# Varying a minibinder against gas vesicle protein F1

A loop phenylalanine, flanked by charged and polar neighbors, offered an aromatic landmark on gas vesicle protein F1 of Halobacterium salinarum. A helical minibinder of 74 residues was modelled against the surrounding site. All structures and effects described here came from computation rather than experiment.

Target sequence: MTENLYTYGIIEQEDLELDVEGVAGAEQVYTVDYKTLSAVVSDIDTTDPERTDEDVEAHNNVLQEVLKHEEERTVVPMSFGMAFKSARTLKGVLRGARRALRSTLNDIEGTVELGVKILGPGDDTVPREEIQENVTDQLADLSINETENDLFTDRLIINKSYLVDFEKRDAFDSAIDDVEAEYDELTIQYTGPWPPYNFVDIHIGAEQQQGGR

Starting binder: SLEKIILHLADQETVRRAFAGPRDRQVLEVLREAARNSRTLEEFKERVAEELERRGLDSEDDVAFARRIIEEAL

Modelled complex:
């Protein structure tokens, strides 16, 4: 009988073992190697895990712990529910997706995702478009990439994700401090670091598992 | 406050988009629409309850998820 493996994400080949709470009550997360890649996994009793809010949170928490364990590292997050019958089956999926995973790791090497939200009154009492332009201009050169997220209410002036090099974190933090000082009448929320969810395809490997094509 | 809800929902869209199932994503959409259309926290909660019922997203699990997201924000 082979143990099933639940997969959280992909990192550069490295031996990791963490005592953390994982999916389906797992208490330890570890790595399975394939060439230059390591899959972050835990043991699981099924290959078709139920998507519960508790386990979705556990998946995200494991990735957060891996991101910062001992040192910041590059993490490619995987979608929820990728569970395999054995290490051999998992390695087969990694082989099929190796070039895509390697390319993704290279593209996001040494980066994290940071979030910036700016909330205002939702009316014409503040110059919304000027604030958007000014903040975007102050932050654009401090990141490798950015993504606009949904402005689902008129009160959201900025809702952006930024892909930022580890070494630019202090400069980015300082720029956020400057924005907060300039717009002290607005609410600014600065979050992260996160694995770069908005900058990678988290479904790499899922199609290999799901029908092999 | 409603501000905390809006800011939390913005973060939840980023994180939960990748991991949330279809039903949970629909509940999150209800929360976003309620936040868009409300001026106070009390108004927001009332709209959430009404819209969850209208869309048939009012099972015990749906309501518990919505409540948890709101409580995390506050």

Binder Ile6, Leu9, Arg32 and Arg36 gathered around that ring, target Phe152. Binder helix 1 crossed the target's strands, where its Asp11 paired with target Lys117, and placed its Phe19 among target Val56, His59, Asn60, Phe80 and Tyr197. Each variant was made from, and compared with, the best design so far, called the parent.

## Leu7Met + Arg17Tyr

Leu7Met + Arg17Tyr was predicted to be deleterious. In helix 1, methionine spread farther over the target's strands but lost leucine's backbone hydrogen bond to target Gln189, while tyrosine gave up arginine's hydrogen bond to target Asn198. The binder shifted, and either mutation could have been responsible.

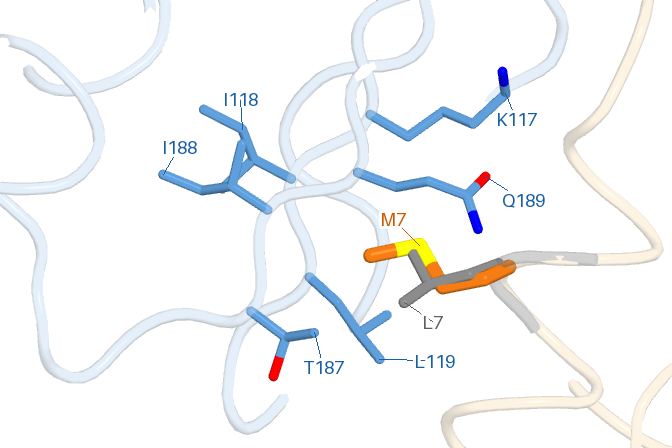
Leu7Met, with the old side chain in gray, the new one in orange, and target Lys117, Ile118, Leu119, Thr187, Ile188 and Gln189 in blue. The close-ups each come from a single predicted structure, whose polar contacts are dashed; the text follows the consensus of the predictions, so the two can differ.

## Leu2Gln + Asp11Gln

Predicted affinity was much lower with Leu2Gln + Asp11Gln, and the binder could not be placed reliably. Binder Leu2 had only grazed target Arg155, whereas Asp11 had engaged target Lys117, Gln189 and Thr191. Losing the carboxylate was therefore a plausible cause, although it was not isolated.

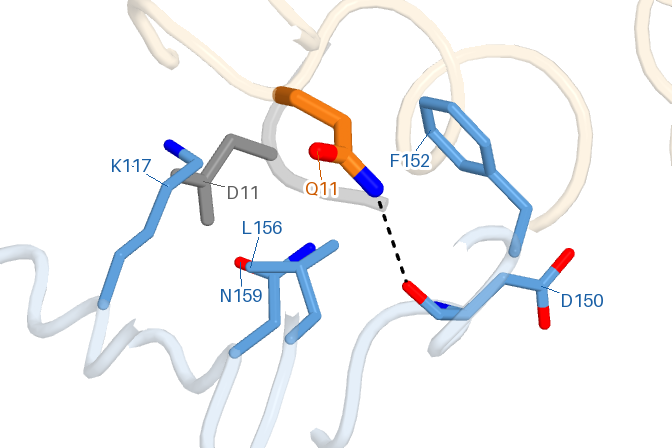
Asp11Gln, with the old binder overlaid on the new pose, near target Lys117, Asp150, Phe152, Leu156 and Asn159.

## Leu9Val + Arg36Ser

Leu9Val + Arg36Ser was predicted to diminish binding sharply. Valine still touched target Phe152, but serine, in helix 2, left the ring and retained only target Thr153. Arginine's long side chain may have supplied cover that serine could not. Farther away, binder Arg16 lost its salt bridge to target Asp53.

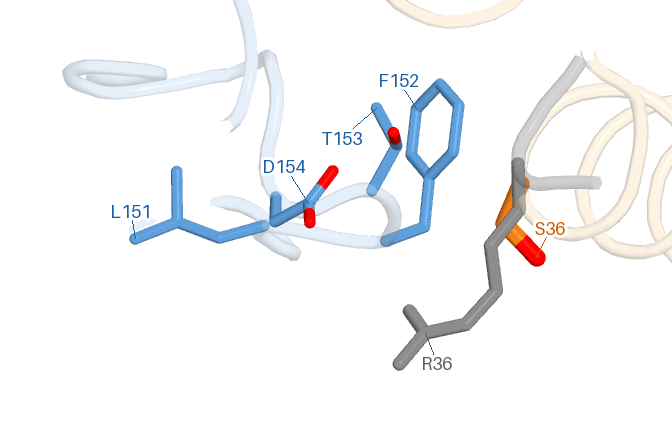
Arg36Ser beside target Leu151, Phe152, Thr153 and Asp154.

## Val15Thr + Phe19Asp

Val15Thr + Phe19Asp lowered predicted affinity. Threonine preserved the contact with target Trp194. Aspartate kept the backbone hydrogen bond to target Arg51 but abandoned the pocket that phenylalanine had filled, probably because a short, charged group suited its largely nonpolar walls poorly.

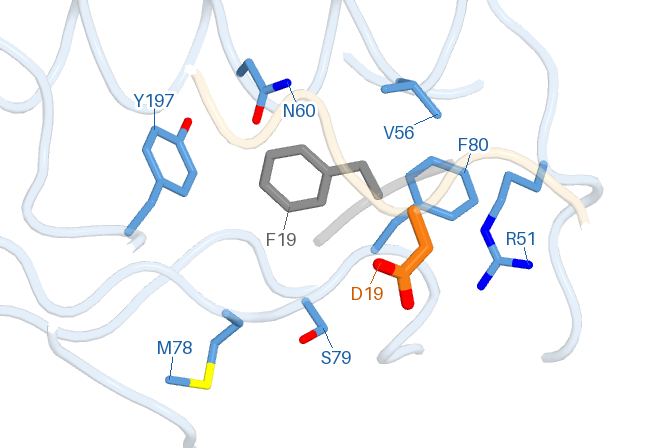
Phe19Asp among target Arg51, Val56, Asn60, Phe80 and Tyr197.

## Gly21Met + Phe65Tyr

The pair Gly21Met + Phe65Tyr was predicted to be deleterious. Methionine, like the loop glycine before it, scarcely reached target Arg51, and tyrosine in helix 4 drew away from target Asp53. The binder moved, breaking the salt bridge from its Asp11 to target Lys117. The local contacts did not explain that movement.

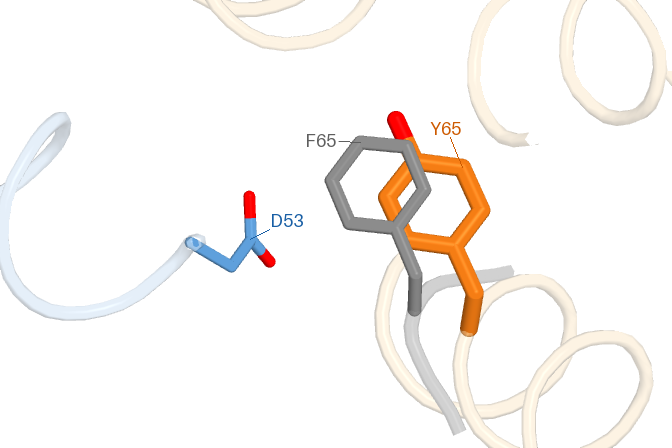
Phe65Tyr next to target Asp53.

## Ile6Tyr + Thr14Ser + Phe19Gln

Ile6Tyr + Thr14Ser + Phe19Gln was predicted to be strongly deleterious, and no dependable complex emerged. Binder Thr14 had made only glancing contacts, but Ile6 had nestled among target Leu119, Phe152, Thr153, Arg155 and Leu156. A bulky ring there and a polar amide at position 19 may have disturbed both hydrophobic anchors at once.

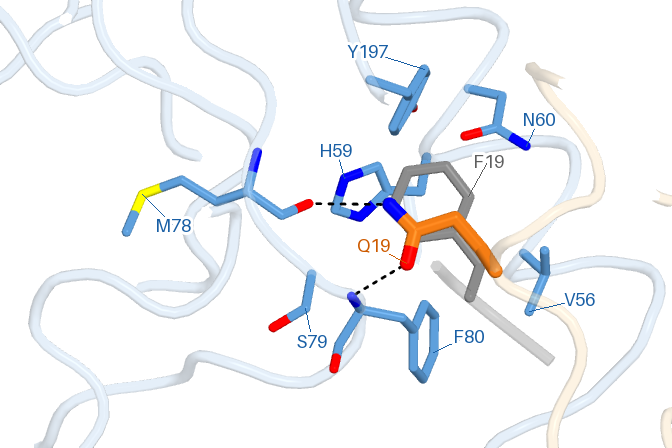
Phe19Gln with target Val56, His59, Asn60, Phe80 and Tyr197.

## Asp11Glu + Arg68Lys

Asp11Glu + Arg68Lys was predicted to be neutral. Both mutations conserved charge. Glutamate held target Lys117 and reached Trp194 but lost the hydrogen bond to Gln189. Lysine, in helix 4, kept the salt bridge to target Asp53 and added Glu57. Gains and losses apparently balanced, and the starting design remained the parent.

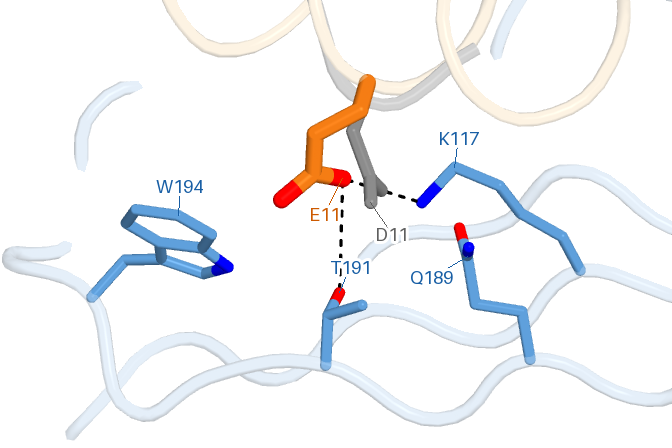
Asp11Glu facing target Lys117, Gln189, Thr191 and Trp194.

## Ala10Tyr + Val15Asn

With Ala10Tyr + Val15Asn, predicted affinity fell steeply and the binder's position became uncertain. Alanine had lain against target Lys117, and valine against target Trp194. Tyrosine may have been too large for the first site, or asparagine, a polar residue with low helix propensity, may have spoiled the second.

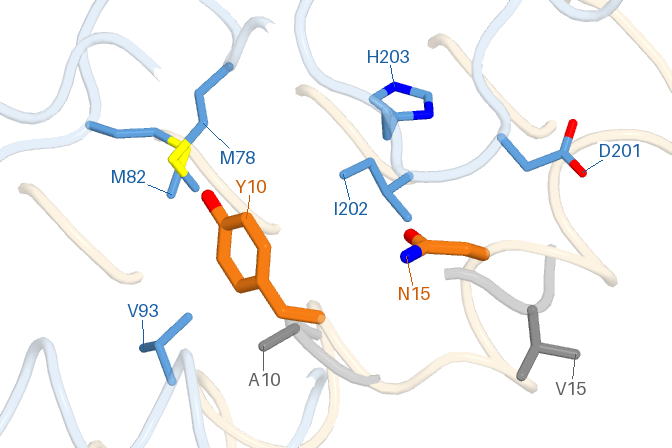
Ala10Tyr + Val15Asn, with the old binder overlaid on the new pose, near target Met78, Met82, Val93, Asp201, Ile202 and His203.

## Glu3Asp + Asp11Glu

Glu3Asp + Asp11Glu was predicted to be slightly beneficial. The shorter acid at position 3 retained target Leu119 and the salt bridge to Arg155. The longer one at position 11 still paired with target Lys117, trading its hydrogen bonds for packing against Trp194. Neither mutation could be credited alone, and both entered the new parent.

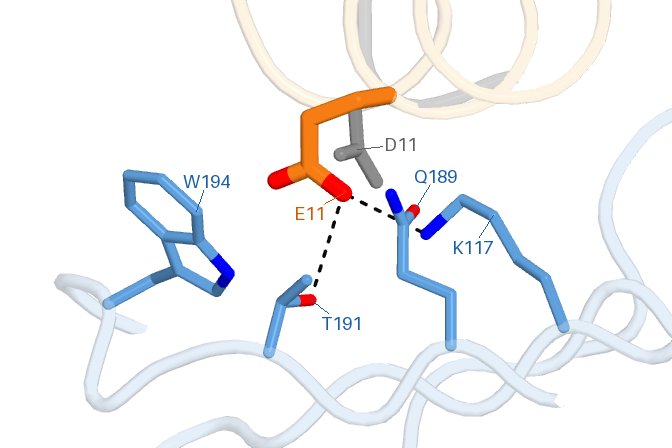
Asp11Glu alongside target Lys117, Gln189, Thr191 and Trp194.

## Arg68Ala

Arg68Ala was predicted to diminish binding. In this parent, the helix 4 arginine formed salt bridges with target Asp53 and Glu54, whereas alanine hardly reached Asp53. The single mutation suggested that this acidic patch needed positive charge opposite it.

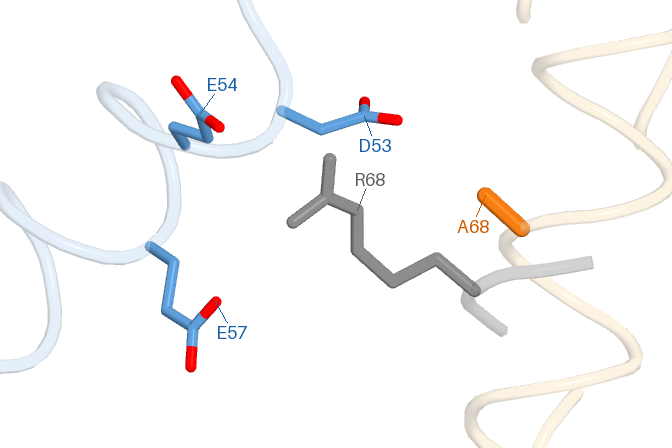
Arg68Ala opposite target Asp53, Glu54 and Glu57.

## Gly21Arg

Predicted affinity was lower for Gly21Arg. The loop glycine had only brushed target Arg51, and arginine pressed against it, bringing like charges together. Because the earlier variant with uncharged methionine here also fared poorly, loss of glycine's backbone freedom may have mattered as well as repulsion.

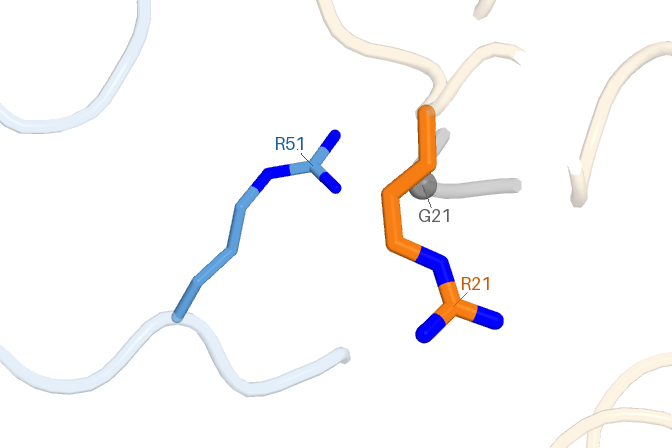
Gly21Arg beside target Arg51.

## Phe19Leu + Asp24Arg

Phe19Leu + Asp24Arg was predicted to boost binding. Leucine no longer reached target Phe80 but kept Val56, His59, Tyr197 and the backbone hydrogen bond to Arg51. In helix 2, an aspartate with no stable partner became an arginine that formed a salt bridge with target Asp53. Charge complementarity was a likely contributor, though the mutations were not separated. Both were carried forward.

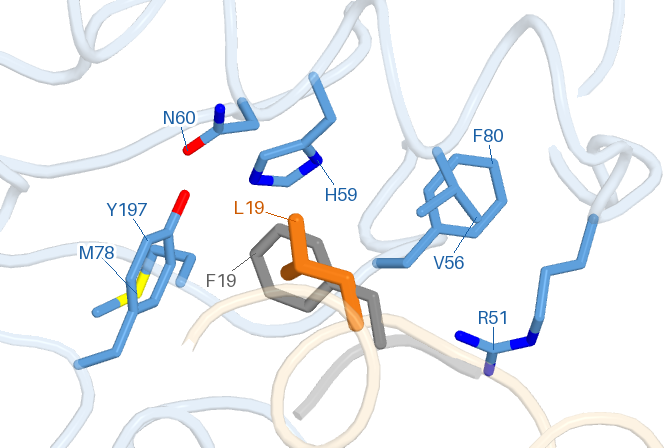
Phe19Leu among target Arg51, Val56, His59, Asn60, Phe80 and Tyr197.

## Arg32Lys

Arg32Lys gave higher predicted affinity. Lysine preserved the packing of helix 2 against target Phe152 and added a salt bridge to target Asp150, perhaps because the shorter side chain placed its charge more suitably. Binder Glu11 meanwhile lost its links to target Lys117 and Thr191, yet the variant became the parent.

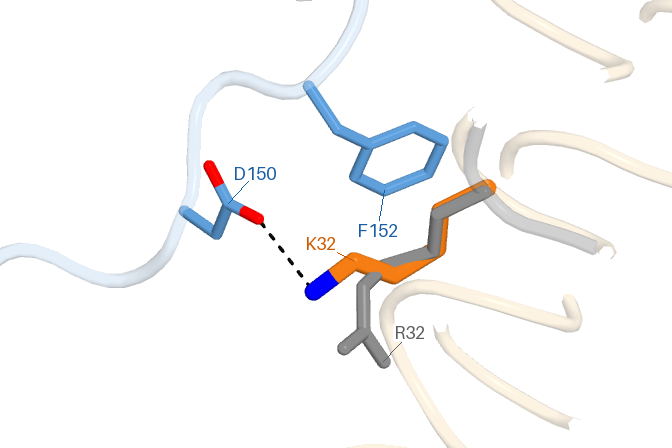
Arg32Lys with target Asp150 and Phe152.

## Ile6Leu

Ile6Leu was predicted to be deleterious. Leucine kept most of isoleucine's neighbors but lost target Leu156, while binder Leu9 and Arg36 slipped off target Phe152. Recovery of the polar contacts of binder Glu11 did not compensate. Since leucine and isoleucine are isomers, shape appeared to matter here beyond hydrophobicity.

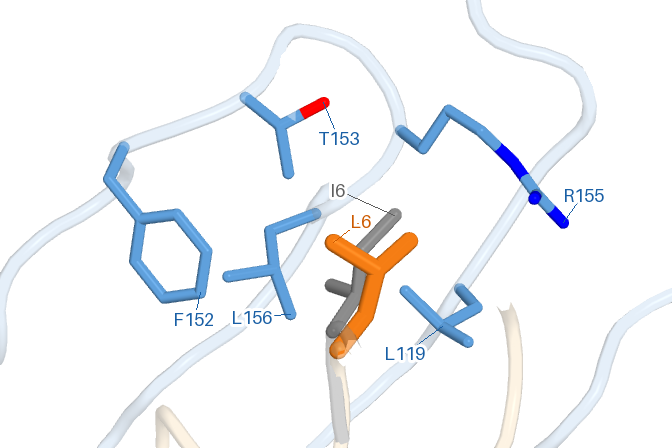
Ile6Leu among target Leu119, Phe152, Thr153, Arg155 and Leu156.

## Arg16Ile + Ala18Arg + Ala20Tyr

Arg16Ile + Ala18Arg + Ala20Tyr was predicted to be beneficial. Isoleucine surrendered a salt bridge to target Glu57, but the new loop tyrosine hydrogen-bonded to that residue and lay against target Asp53 and Val56, where alanine had contributed little. Binder Arg18 kept alanine's contact with target Tyr197 and added hydrogen bonds to the backbone of Tyr197 and Val200. Binder Glu11 also regained target Lys117 and Thr191. These gains presumably outweighed the loss, and all three mutations joined the parent.

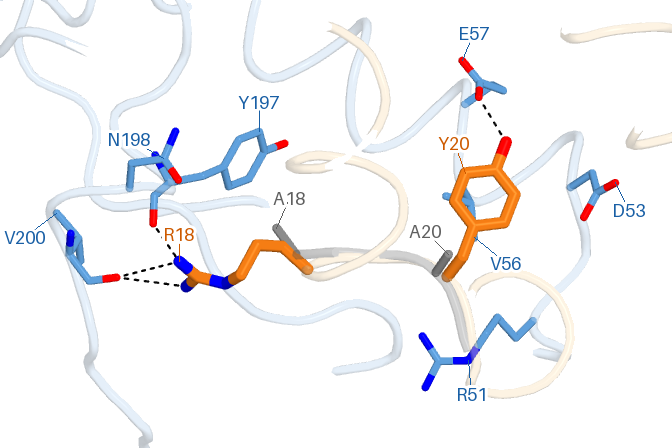
Ala18Arg + Ala20Tyr with target Arg51, Asp53, Val56, Glu57, Tyr197, Asn198 and Val200.

## Glu11Val + Arg36Ile

Glu11Val + Arg36Ile reduced predicted affinity. Valine touched target Lys117 and Trp194 but could not reproduce glutamate's salt bridge or hydrogen bonds. Isoleucine retained arginine's contacts with target Phe152 and Thr153, although binder Leu9 lost that ring. The missing carboxylate, looser packing nearby, or both may have been responsible.

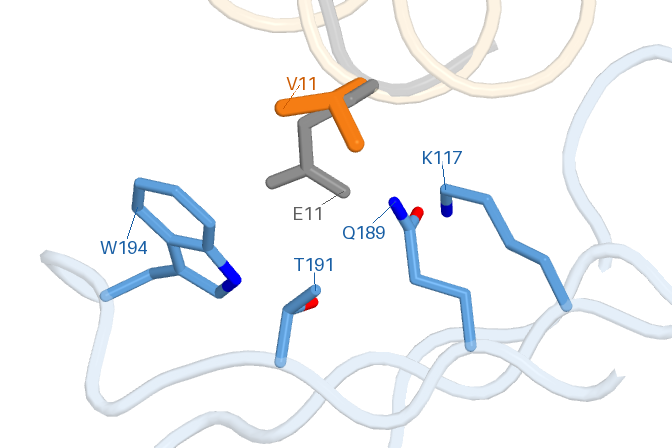
Glu11Val facing target Lys117, Gln189, Thr191 and Trp194.

## Arg68Ser

Arg68Ser left predicted affinity essentially unchanged, and the parent was retained. Serine lost arginine's salt bridge to target Glu57 and found no lasting partner. The contrast with Arg68Ala probably reflected context: binder Arg24 and Tyr20 now engaged the acidic patch and may have made Arg68 dispensable.

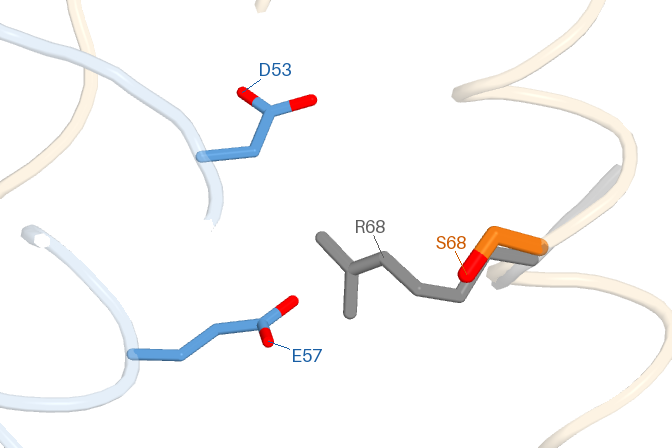
Arg68Ser opposite target Asp53 and Glu57.

## The resulting design

The best design carried Glu3Asp + Asp11Glu + Arg16Ile + Ala18Arg + Phe19Leu + Ala20Tyr + Asp24Arg + Arg32Lys, and its predicted affinity was far higher than that of the starting binder.

Final sequence: SLDKIILHLAEQETVIRRLYGPRRRQVLEVLKEAARNSRTLEEFKERVAEELERRGLDSEDDVAFARRIIEEAL

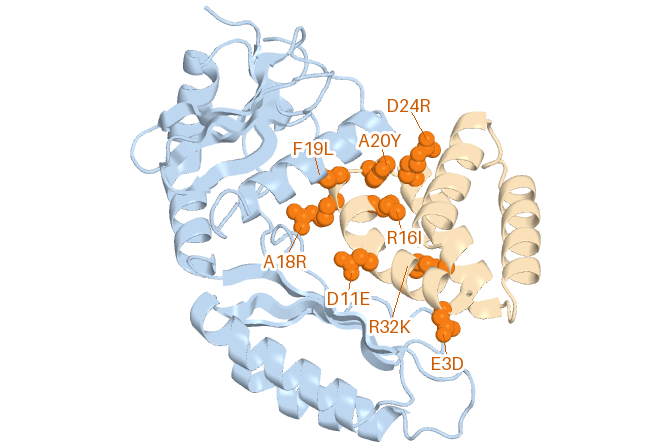
The final complex, with the target in pale blue, the binder in pale orange and side chains that differ from the start as orange spheres.

## What the predictions favored

Binder helix 1 carried most of the interface. The predictions favored isoleucine at position 6, beside target Leu119 and Phe152, and a sizable hydrophobic residue, leucine or phenylalanine, at position 19, against target Val56, His59 and Tyr197. Between them, an acid at position 11 suited target Lys117 and Thr191, while another at position 3 faced target Arg155.

Around target Phe152, the preferred binder kept Leu9 and Arg36 and used Lys32 to reach target Asp150. Target Asp53 and Glu57 called for cations or hydrogen-bond donors, supplied by binder Arg68 or by Arg24 and Tyr20. Binder Arg18 added bonds to the target backbone, although it, Tyr20 and Arg24 were assessed only in combinations.

The clearest things to avoid were leucine at binder position 6, arginine in place of Gly21, and removal of Arg68 before the acidic patch had gained further partners. Combined mutations also argued, less directly, against bulky rings at positions 6 and 10, polar residues at 15 and 19, an uncharged residue at 11 and a short side chain at 36.